# Fitting a minibinder to an AraC/XylS-type helix-turn-helix domain

A proline at the start of a helix marks this site, with a pair of isoleucines to one side and polar and basic residues along the helix beyond it. The target is an HTH araC/xylS-type domain-containing protein from Mesorhizobium, and the design is a 90-residue minibinder. Nothing here is measured: all structures and outcomes are a model's predictions.

Target sequence: MERLFAAHVHMPPVRHYLRIGVAHAKRLIEGTSMPIIDIAMACGFLSPSHFAKCFRTFNGLSPQQCRATTPAWI

Starting binder: SNLIIEPEPVGIDYPGLLFAASITDEEGNEYYLDIWDQNGEPIAKFIKESPNKTKSYTEEISEETLNKLKSDEKFLERFVNELIEKVEQQ

This is the structural model for those sequences.
Amino acid sequence: MERLFAAHVHMPPVRHYLRIGVAHAKRLIEGTSMPIIDIAMACGFLSPSHFAKCFRTFNGLSPQQCRATTPAWI
Amino acid sequence: SNLIIEPEPVGIDYPGLLFAASITDEEGNEYYLDIWDQNGEPIAKFIKESPNKTKSYTEEISEETLNKLKSDEKFLERFVNELIEKVEQQ
Repeated sequence: MERLFAAHVHMPPVRHYLRIGVAHAKRLIEGTSMPIIDIAMACGFLSPSHFAKCFRTFNGLSPQQCRATTPAWI
Repeated sequence: SNLIIEPEPVGIDYPGLLFAASITDEEGNEYYLDIWDQNGEPIAKFIKESPNKTKSYTEEISEETLNKLKSDEKFLERFVNELIEKVEQQ
């Protein structure tokens, strides 16, 4: 009981926050021309390689690839 | 040791970023290497990410080292292995 309960109570929130941050970043990449560094910082990432890896993990492509496949805005 | 090293594209989207890579070892540990231009000097920041603790290590490197990291996969692997040893000492 204590082990299982403690595991549920102490679930590592880092992965949940990373998923939320990456989802927000994807919306900004798709919806704006905001520089990727500014998007990463606004979504809670200070390390570019960490952001890129997390982004690829949850979305299947890099932030740069996502930007390149997004239609241009007028 | 067997490392998976994934260089990431850099460029205008990251002013001052000279090189970036994510690393995974055989045990599934995750590391991140970002090399920044800091007043004309390449500064390597190396991070080990784990569920409970983030460790980091920072060092200045030469332009020669930076150029070899970008062009020589075996050199990059040796450099990262040395960084792994250093960050574990933090």

The proline is target Pro48. At the start, binder Tyr14 and Leu17 reach it from a loop, and Asp34 and Trp36 from a strand. Farther along, binder Glu6 and Glu8 form salt bridges with target Lys53 and Arg56.

## Around the proline and along the sheet

Round 1 makes three swaps in the binder: arginine in place of Tyr14, leucine in place of Asp34 and aspartate in place of Glu49. Tyr14 rests on target Ile36, Ile37 and Pro48, Asp34 hydrogen-bonds to target Ser47 and Ser49, and Glu49 lies against target His50. The variant is far less likely to bind, by the model, and the starting design stays. The model cannot place the variant reliably, so its contacts are unknown. A charge facing nonpolar residues and the loss of hydrogen bonds are both plausible causes, which this round cannot separate.

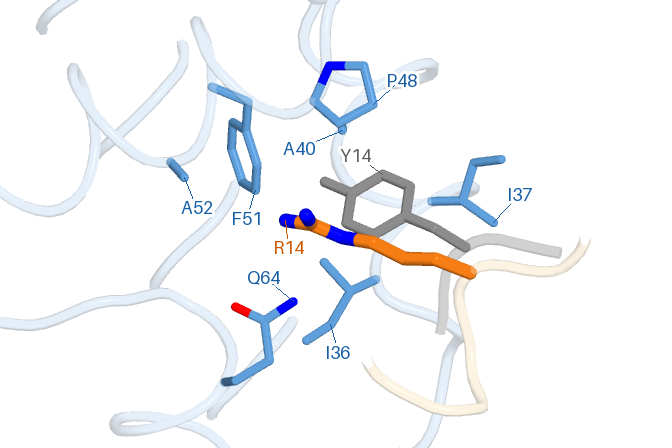
Arginine (orange) in place of binder Tyr14 (gray), laid onto the earlier design's pose, with target residues including Ile36, Ile37 and Pro48 in blue. Only one of the repeated predictions is pictured each time, with dashes for its possible hydrogen bonds; only those that persist from model to model count as bonds in the text.

Round 2 tries phenylalanine in place of Trp36, which sits against target Pro48. The predicted effect is positive, making this the best design so far. The smaller ring keeps the proline contact. Meanwhile binder Asp13 gains a backbone hydrogen bond with target Ile36 and a salt bridge with target Arg67, and binder Pro15 meets target Pro35. Less bulk on the strand may let the neighboring loop settle closer.

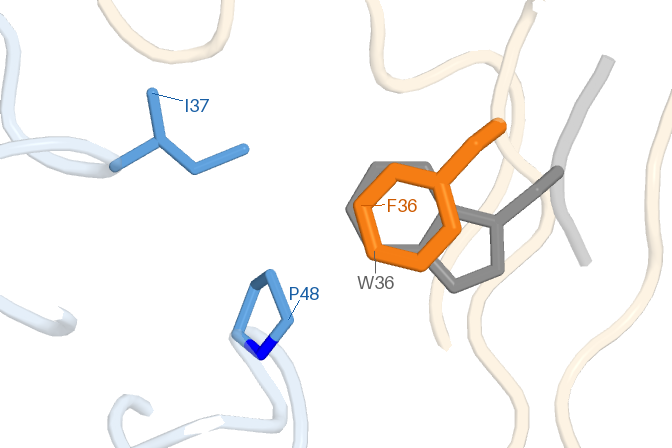
Phenylalanine in place of binder Trp36, with target Ile37 and Pro48.

Round 3 puts leucine in place of Ile47, a binder strand residue that only grazes target Ser47. Predicted binding is about the same, and isoleucine stays. Leucine is just as marginal a contact, although binder Asp34 now also leans on target Ser49. This position seems too peripheral to distinguish the two isomers.

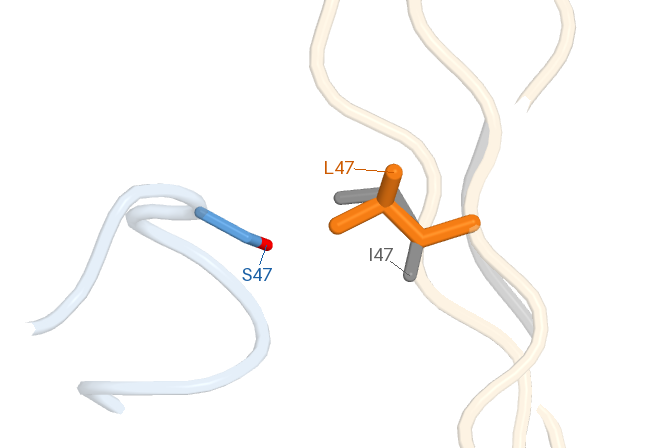
Leucine in place of binder Ile47, with target Ser47.

In round 4 the swap is arginine in place of Ser56, which has no lasting contact with the target. The modelled interaction holds level, and the swap is set aside. Arginine brushes target Leu46, while small gains and losses elsewhere, including a shift of binder Glu49 from target His50 to Leu46, appear to cancel.

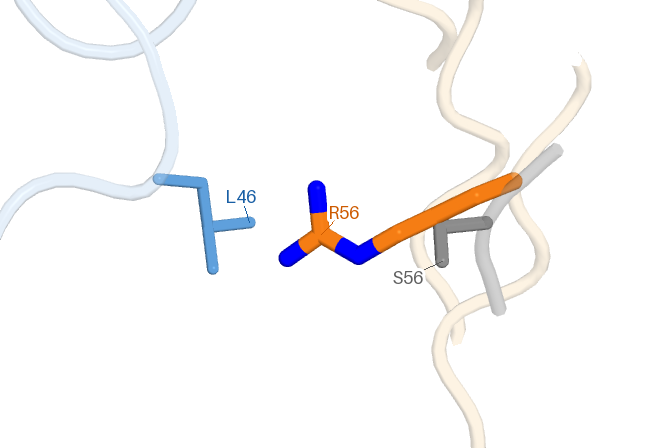
Arginine in place of binder Ser56, with target Leu46.

## The isoleucine and proline patch

Round 5 tests methionine in place of Phe36, the binder ring on target Pro48. This design is predicted to bind worse, so phenylalanine remains. Methionine leaves the proline for target Ile37, and a hydrogen bond from the backbone of binder Ala21 to target Ser49 disappears. A compact, flat ring probably covers the proline better than a flexible chain can.

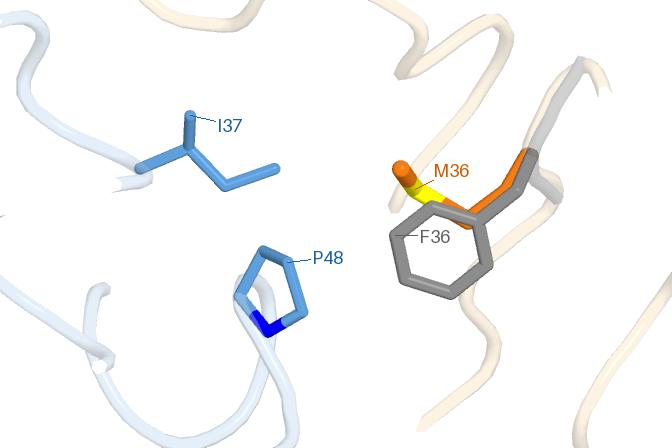
Methionine in place of binder Phe36, with target Ile37 and Pro48.

Round 6 puts methionine in place of Tyr14, which at this stage touches target Ile36, Ile37, Pro48 and Gln64. By the model, binding is about as likely as before, and tyrosine is retained. Methionine holds both isoleucines but lets go of the proline and glutamine. Nonpolar cover for the isoleucines thus seems to matter more here than a ring or hydroxyl.

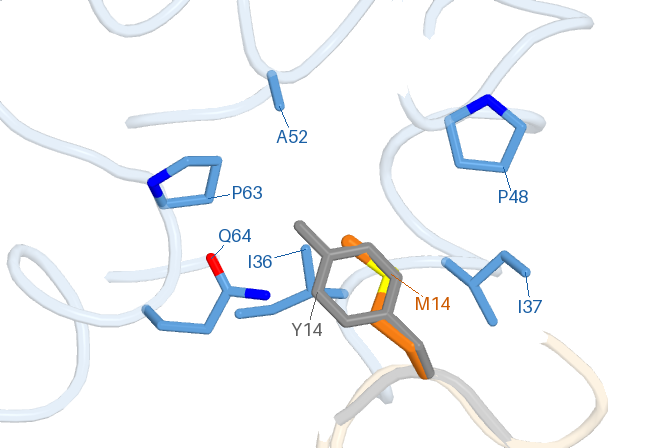
Methionine in place of binder Tyr14, with target residues including Ile36, Ile37, Pro48 and Gln64.

Round 7 tries tryptophan in place of Tyr14, starting from those same tyrosine contacts. The modelled interaction gets weaker, and the swap is dropped. Tryptophan lies on target Ile37, Pro48 and Phe51 but leaves Ile36. Binder Asp13 loses its backbone hydrogen bonds to both isoleucines, and binder Pro15 parts from target Pro35. The larger ring likely fits only by displacing its own loop.

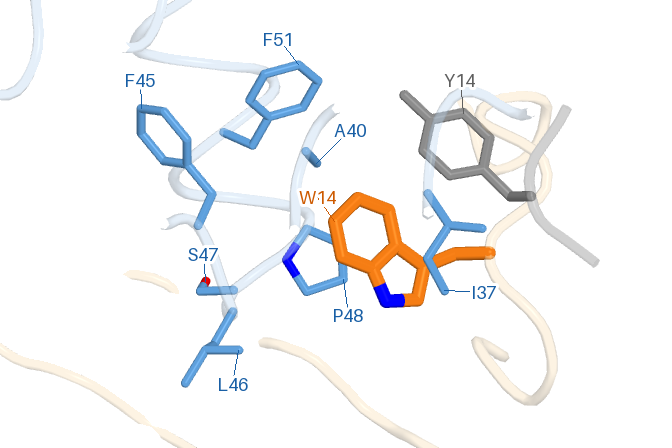
Tryptophan in place of binder Tyr14, with target residues including Ile37, Pro48 and Phe51.

## The binder loop and the rim of the site

Round 8 combines glutamate in place of Pro9, arginine in place of Ser56 and asparagine in place of Glu88. Pro9 skims target Gln64, and the other two make no consistent contact. The combination is predicted to bind better, and all three swaps carry forward. Glu9 hydrogen-bonds to target Ser62, Arg56 just reaches target Leu46, and Asn88 stays off the interface. Binder Glu8 and Asp34 also close on target Ser49, and binder Ile47 on target Leu46. Since Arg56 alone changes little, the new hydrogen bond is a plausible explanation, but this round does not isolate it.

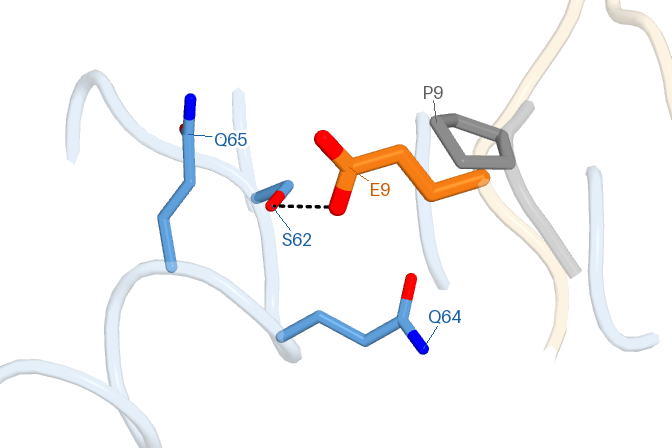
Glutamate in place of binder Pro9, with target Ser62, Gln64 and Gln65.

Round 9 tests arginine in place of Tyr14 by itself, removing the ring that covers target Ile36, Ile37 and Pro48. The predicted effect is strongly negative, and tyrosine stays. As in round 1, no dependable bound arrangement emerges. This swap alone is enough for a large loss, probably because burying a charge against nonpolar side chains is costly.

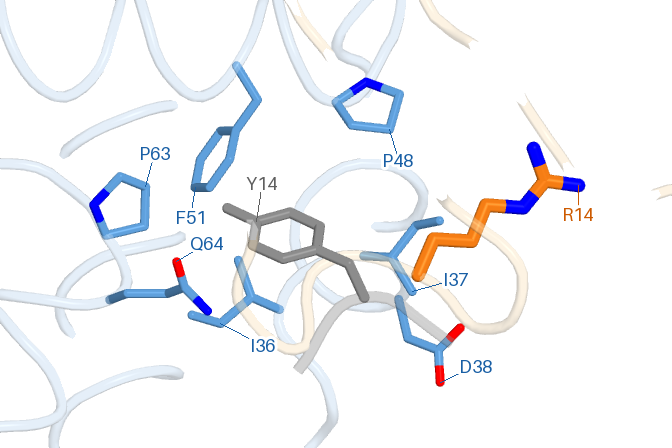
Arginine in place of binder Tyr14, laid onto the earlier design's pose, with target residues including Ile36, Ile37 and Pro48.

Round 10 brings asparagine in place of Asp13. The aspartate pairs backbone to backbone with target Ile36 and Ile37 and forms a salt bridge with target Arg67. The modelled interaction gets much weaker, so aspartate is kept. Asparagine holds no stable target contact, and binder Ile47 loses target Leu46. The two side chains are nearly the same size, which suggests that the charge anchors the loop where its backbone can pair.

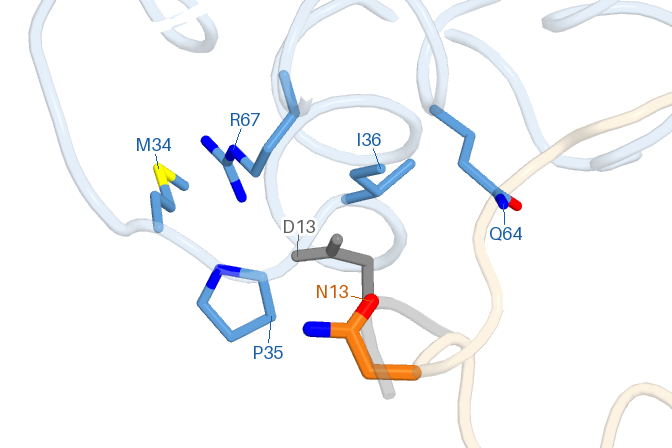
Asparagine in place of binder Asp13, with target residues including Ile36, Gln64 and Arg67.

Round 11 places isoleucine in place of Glu49, which now rests on target Leu46. The predicted effect is neutral, and glutamate remains. Isoleucine touches the same leucine, so this rim position apparently needs no charge and gains little from being more hydrophobic.

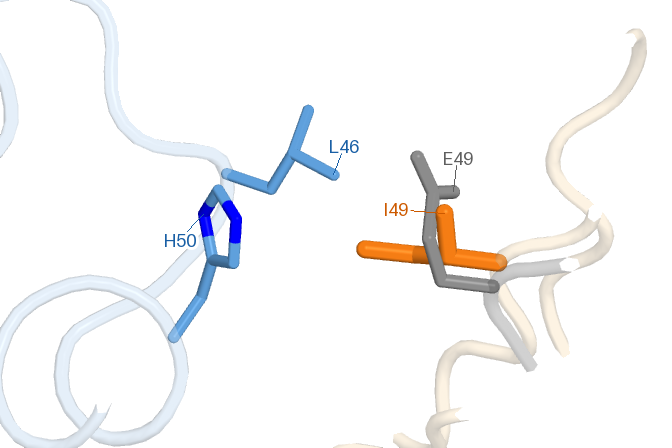
Isoleucine in place of binder Glu49, with target Leu46 and His50.

Round 12 tries glycine in place of Glu9, the hydrogen-bond partner of target Ser62. Binding becomes much less likely, by the model, and the swap is discarded. Glycine loses that bond and makes only glancing contact with target Gln64. This supports a role for the glutamate side chain, though glycine may also loosen the loop.

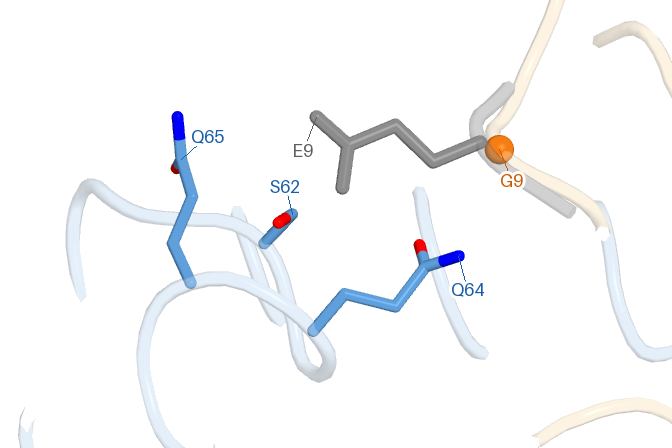
Glycine in place of binder Glu9, with target Ser62, Gln64 and Gln65.

Round 13 puts threonine in place of Val10, which scarcely meets target Gln64. The modelled interaction gets stronger, and this becomes the best design so far. The backbone of Thr10 hydrogen-bonds to Gln64. Nearby, binder Glu9, Asp13 and Pro15 gain contacts with target Pro63, Gln64 and Ile37, respectively. Because the new bond uses the backbone, threonine may help indirectly, by favoring a loop shape that fits more closely.

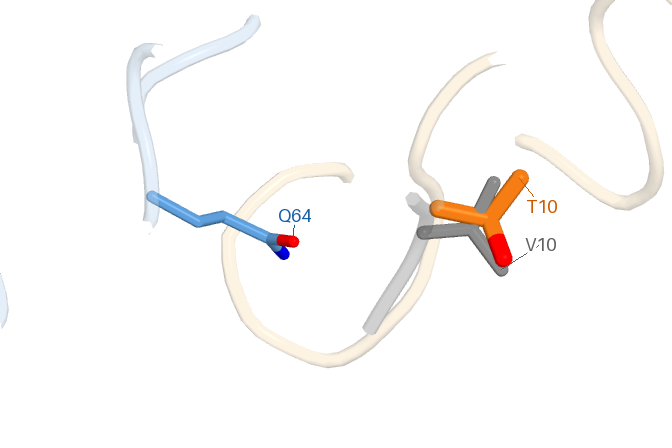
Threonine in place of binder Val10, with target Gln64.

## The basic helix face and the loop contacts

Round 14 joins arginine in place of Ser22, phenylalanine in place of Tyr32 and threonine in place of Glu49. Ser22 touches target Lys53, Tyr32 spans target Ser49, His50 and Lys53, and Glu49 meets target Leu46. The variant is predicted to bind far worse, and none of the swaps is kept. Phe32 preserves the ring's contacts, Thr49 moves to His50, and Arg22 hardly reaches Lys53. Binder Glu30 gains a salt bridge to that lysine, but binder Glu6 loses its bridges to target Lys53 and Arg56, and binder Glu8 leaves target Ala52. A positive charge beside this basic face may upset the pairing, although no single swap can be blamed.

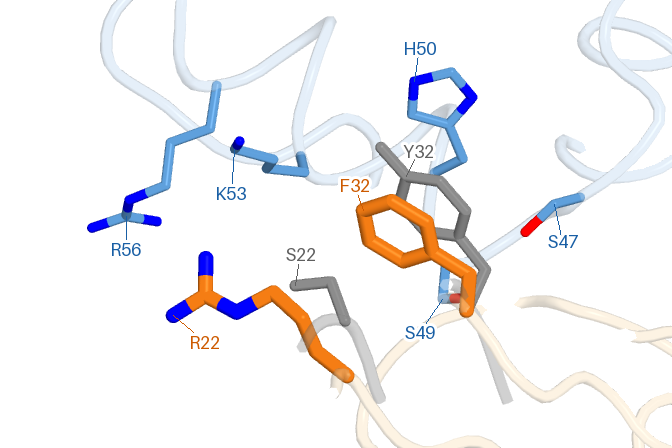
Phenylalanine in place of binder Tyr32 and arginine in place of binder Ser22, with target residues including Ser49, His50, Lys53 and Arg56.

Round 15 tests isoleucine in place of Pro15, which nestles against target Pro35 and Ile37. The predicted effect is large and negative, so proline stays. Isoleucine only brushes Ile37. Despite new contacts on the sheet, binder Glu9 and Thr10 lose their hydrogen bonds with target Gln64, and Glu9 leaves target Pro63. Proline's rigidity probably organizes the loop well beyond its own position.

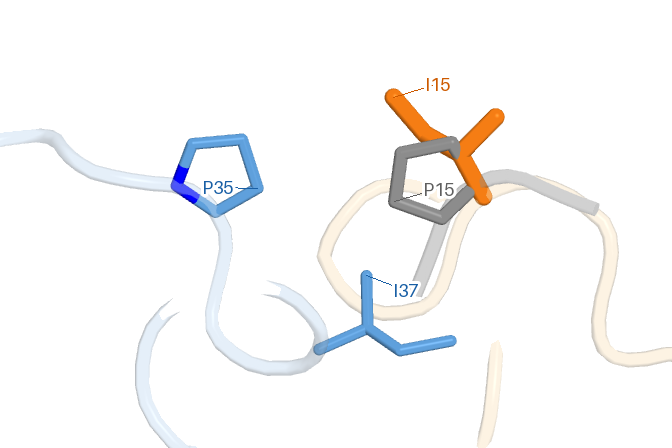
Isoleucine in place of binder Pro15, with target Pro35 and Ile37.

Round 16 has proline in place of Glu9, valine in place of Thr10 and arginine in place of Glu73. Glu9 engages target Ser62, Pro63 and Gln64, Thr10 bonds to Gln64, and Glu73 sits on a binder helix without regular target contact. By the model, this variant is far less likely to bind, and it is dropped. The restored starting residues merely graze Gln64, and binder Glu8, Asp13 and Pro15 also shed contacts. Losing the loop's hydrogen bonds is the likely cause, though an effect of Arg73 cannot be excluded.

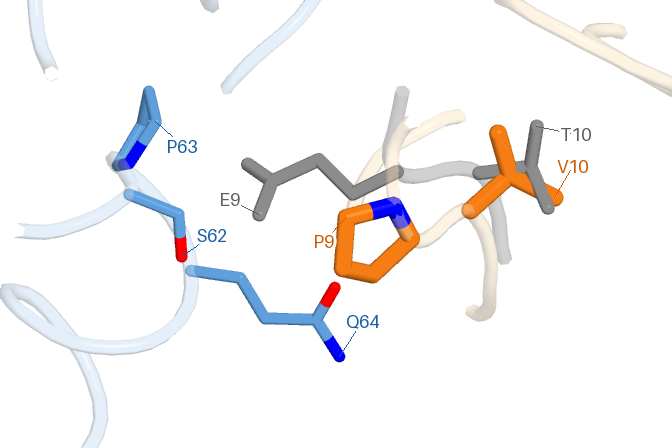
Proline in place of binder Glu9 and valine in place of binder Thr10, with target Ser62, Pro63 and Gln64.

## The whole interface

The best design overall comes from round 13 and carries Glu9, Thr10, Phe36, Arg56 and Asn88. It is predicted to bind far better than the start, and the model is confident in its interface.

Final binder: SNLIIEPEETGIDYPGLLFAASITDEEGNEYYLDIFDQNGEPIAKFIKESPNKTKRYTEEISEETLNKLKSDEKFLERFVNELIEKVNQQ

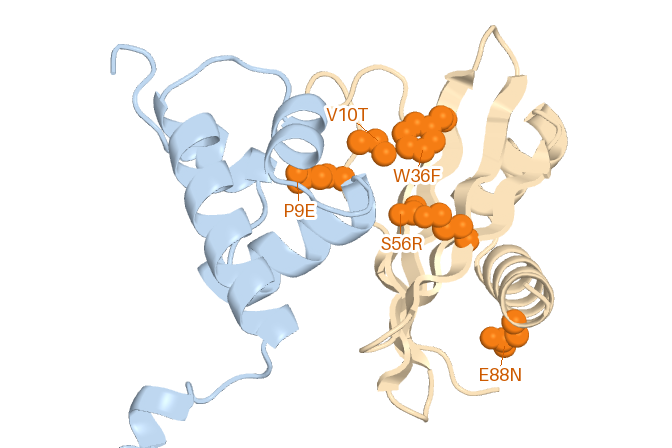
The final complex, with the target pale blue, the binder pale orange and side chains that differ from the start as orange spheres.

The predictions favor a binder whose loop lies closely along the target. That means glutamate at position 9 for target Ser62, threonine at 10 beside target Gln64, negatively charged aspartate at 13 for target Arg67, and proline at 15 against target Pro35 and Ile37. On the nonpolar patch, they favor tyrosine or methionine at binder position 14 over the isoleucines, and phenylalanine at 36 on target Pro48.

Binder Glu6, Glu8, Tyr32 and Asp34 complement the target's polar and basic helix, though none is tested alone. Binder positions 47, 49 and 56 tolerate the single swaps tried. The predictions argue against arginine or tryptophan at 14, methionine or tryptophan at 36, glycine at 9, removing the charge at 13 and trading the proline at 15 for isoleucine. More tentatively, they disfavor added positive charge beside target Lys53.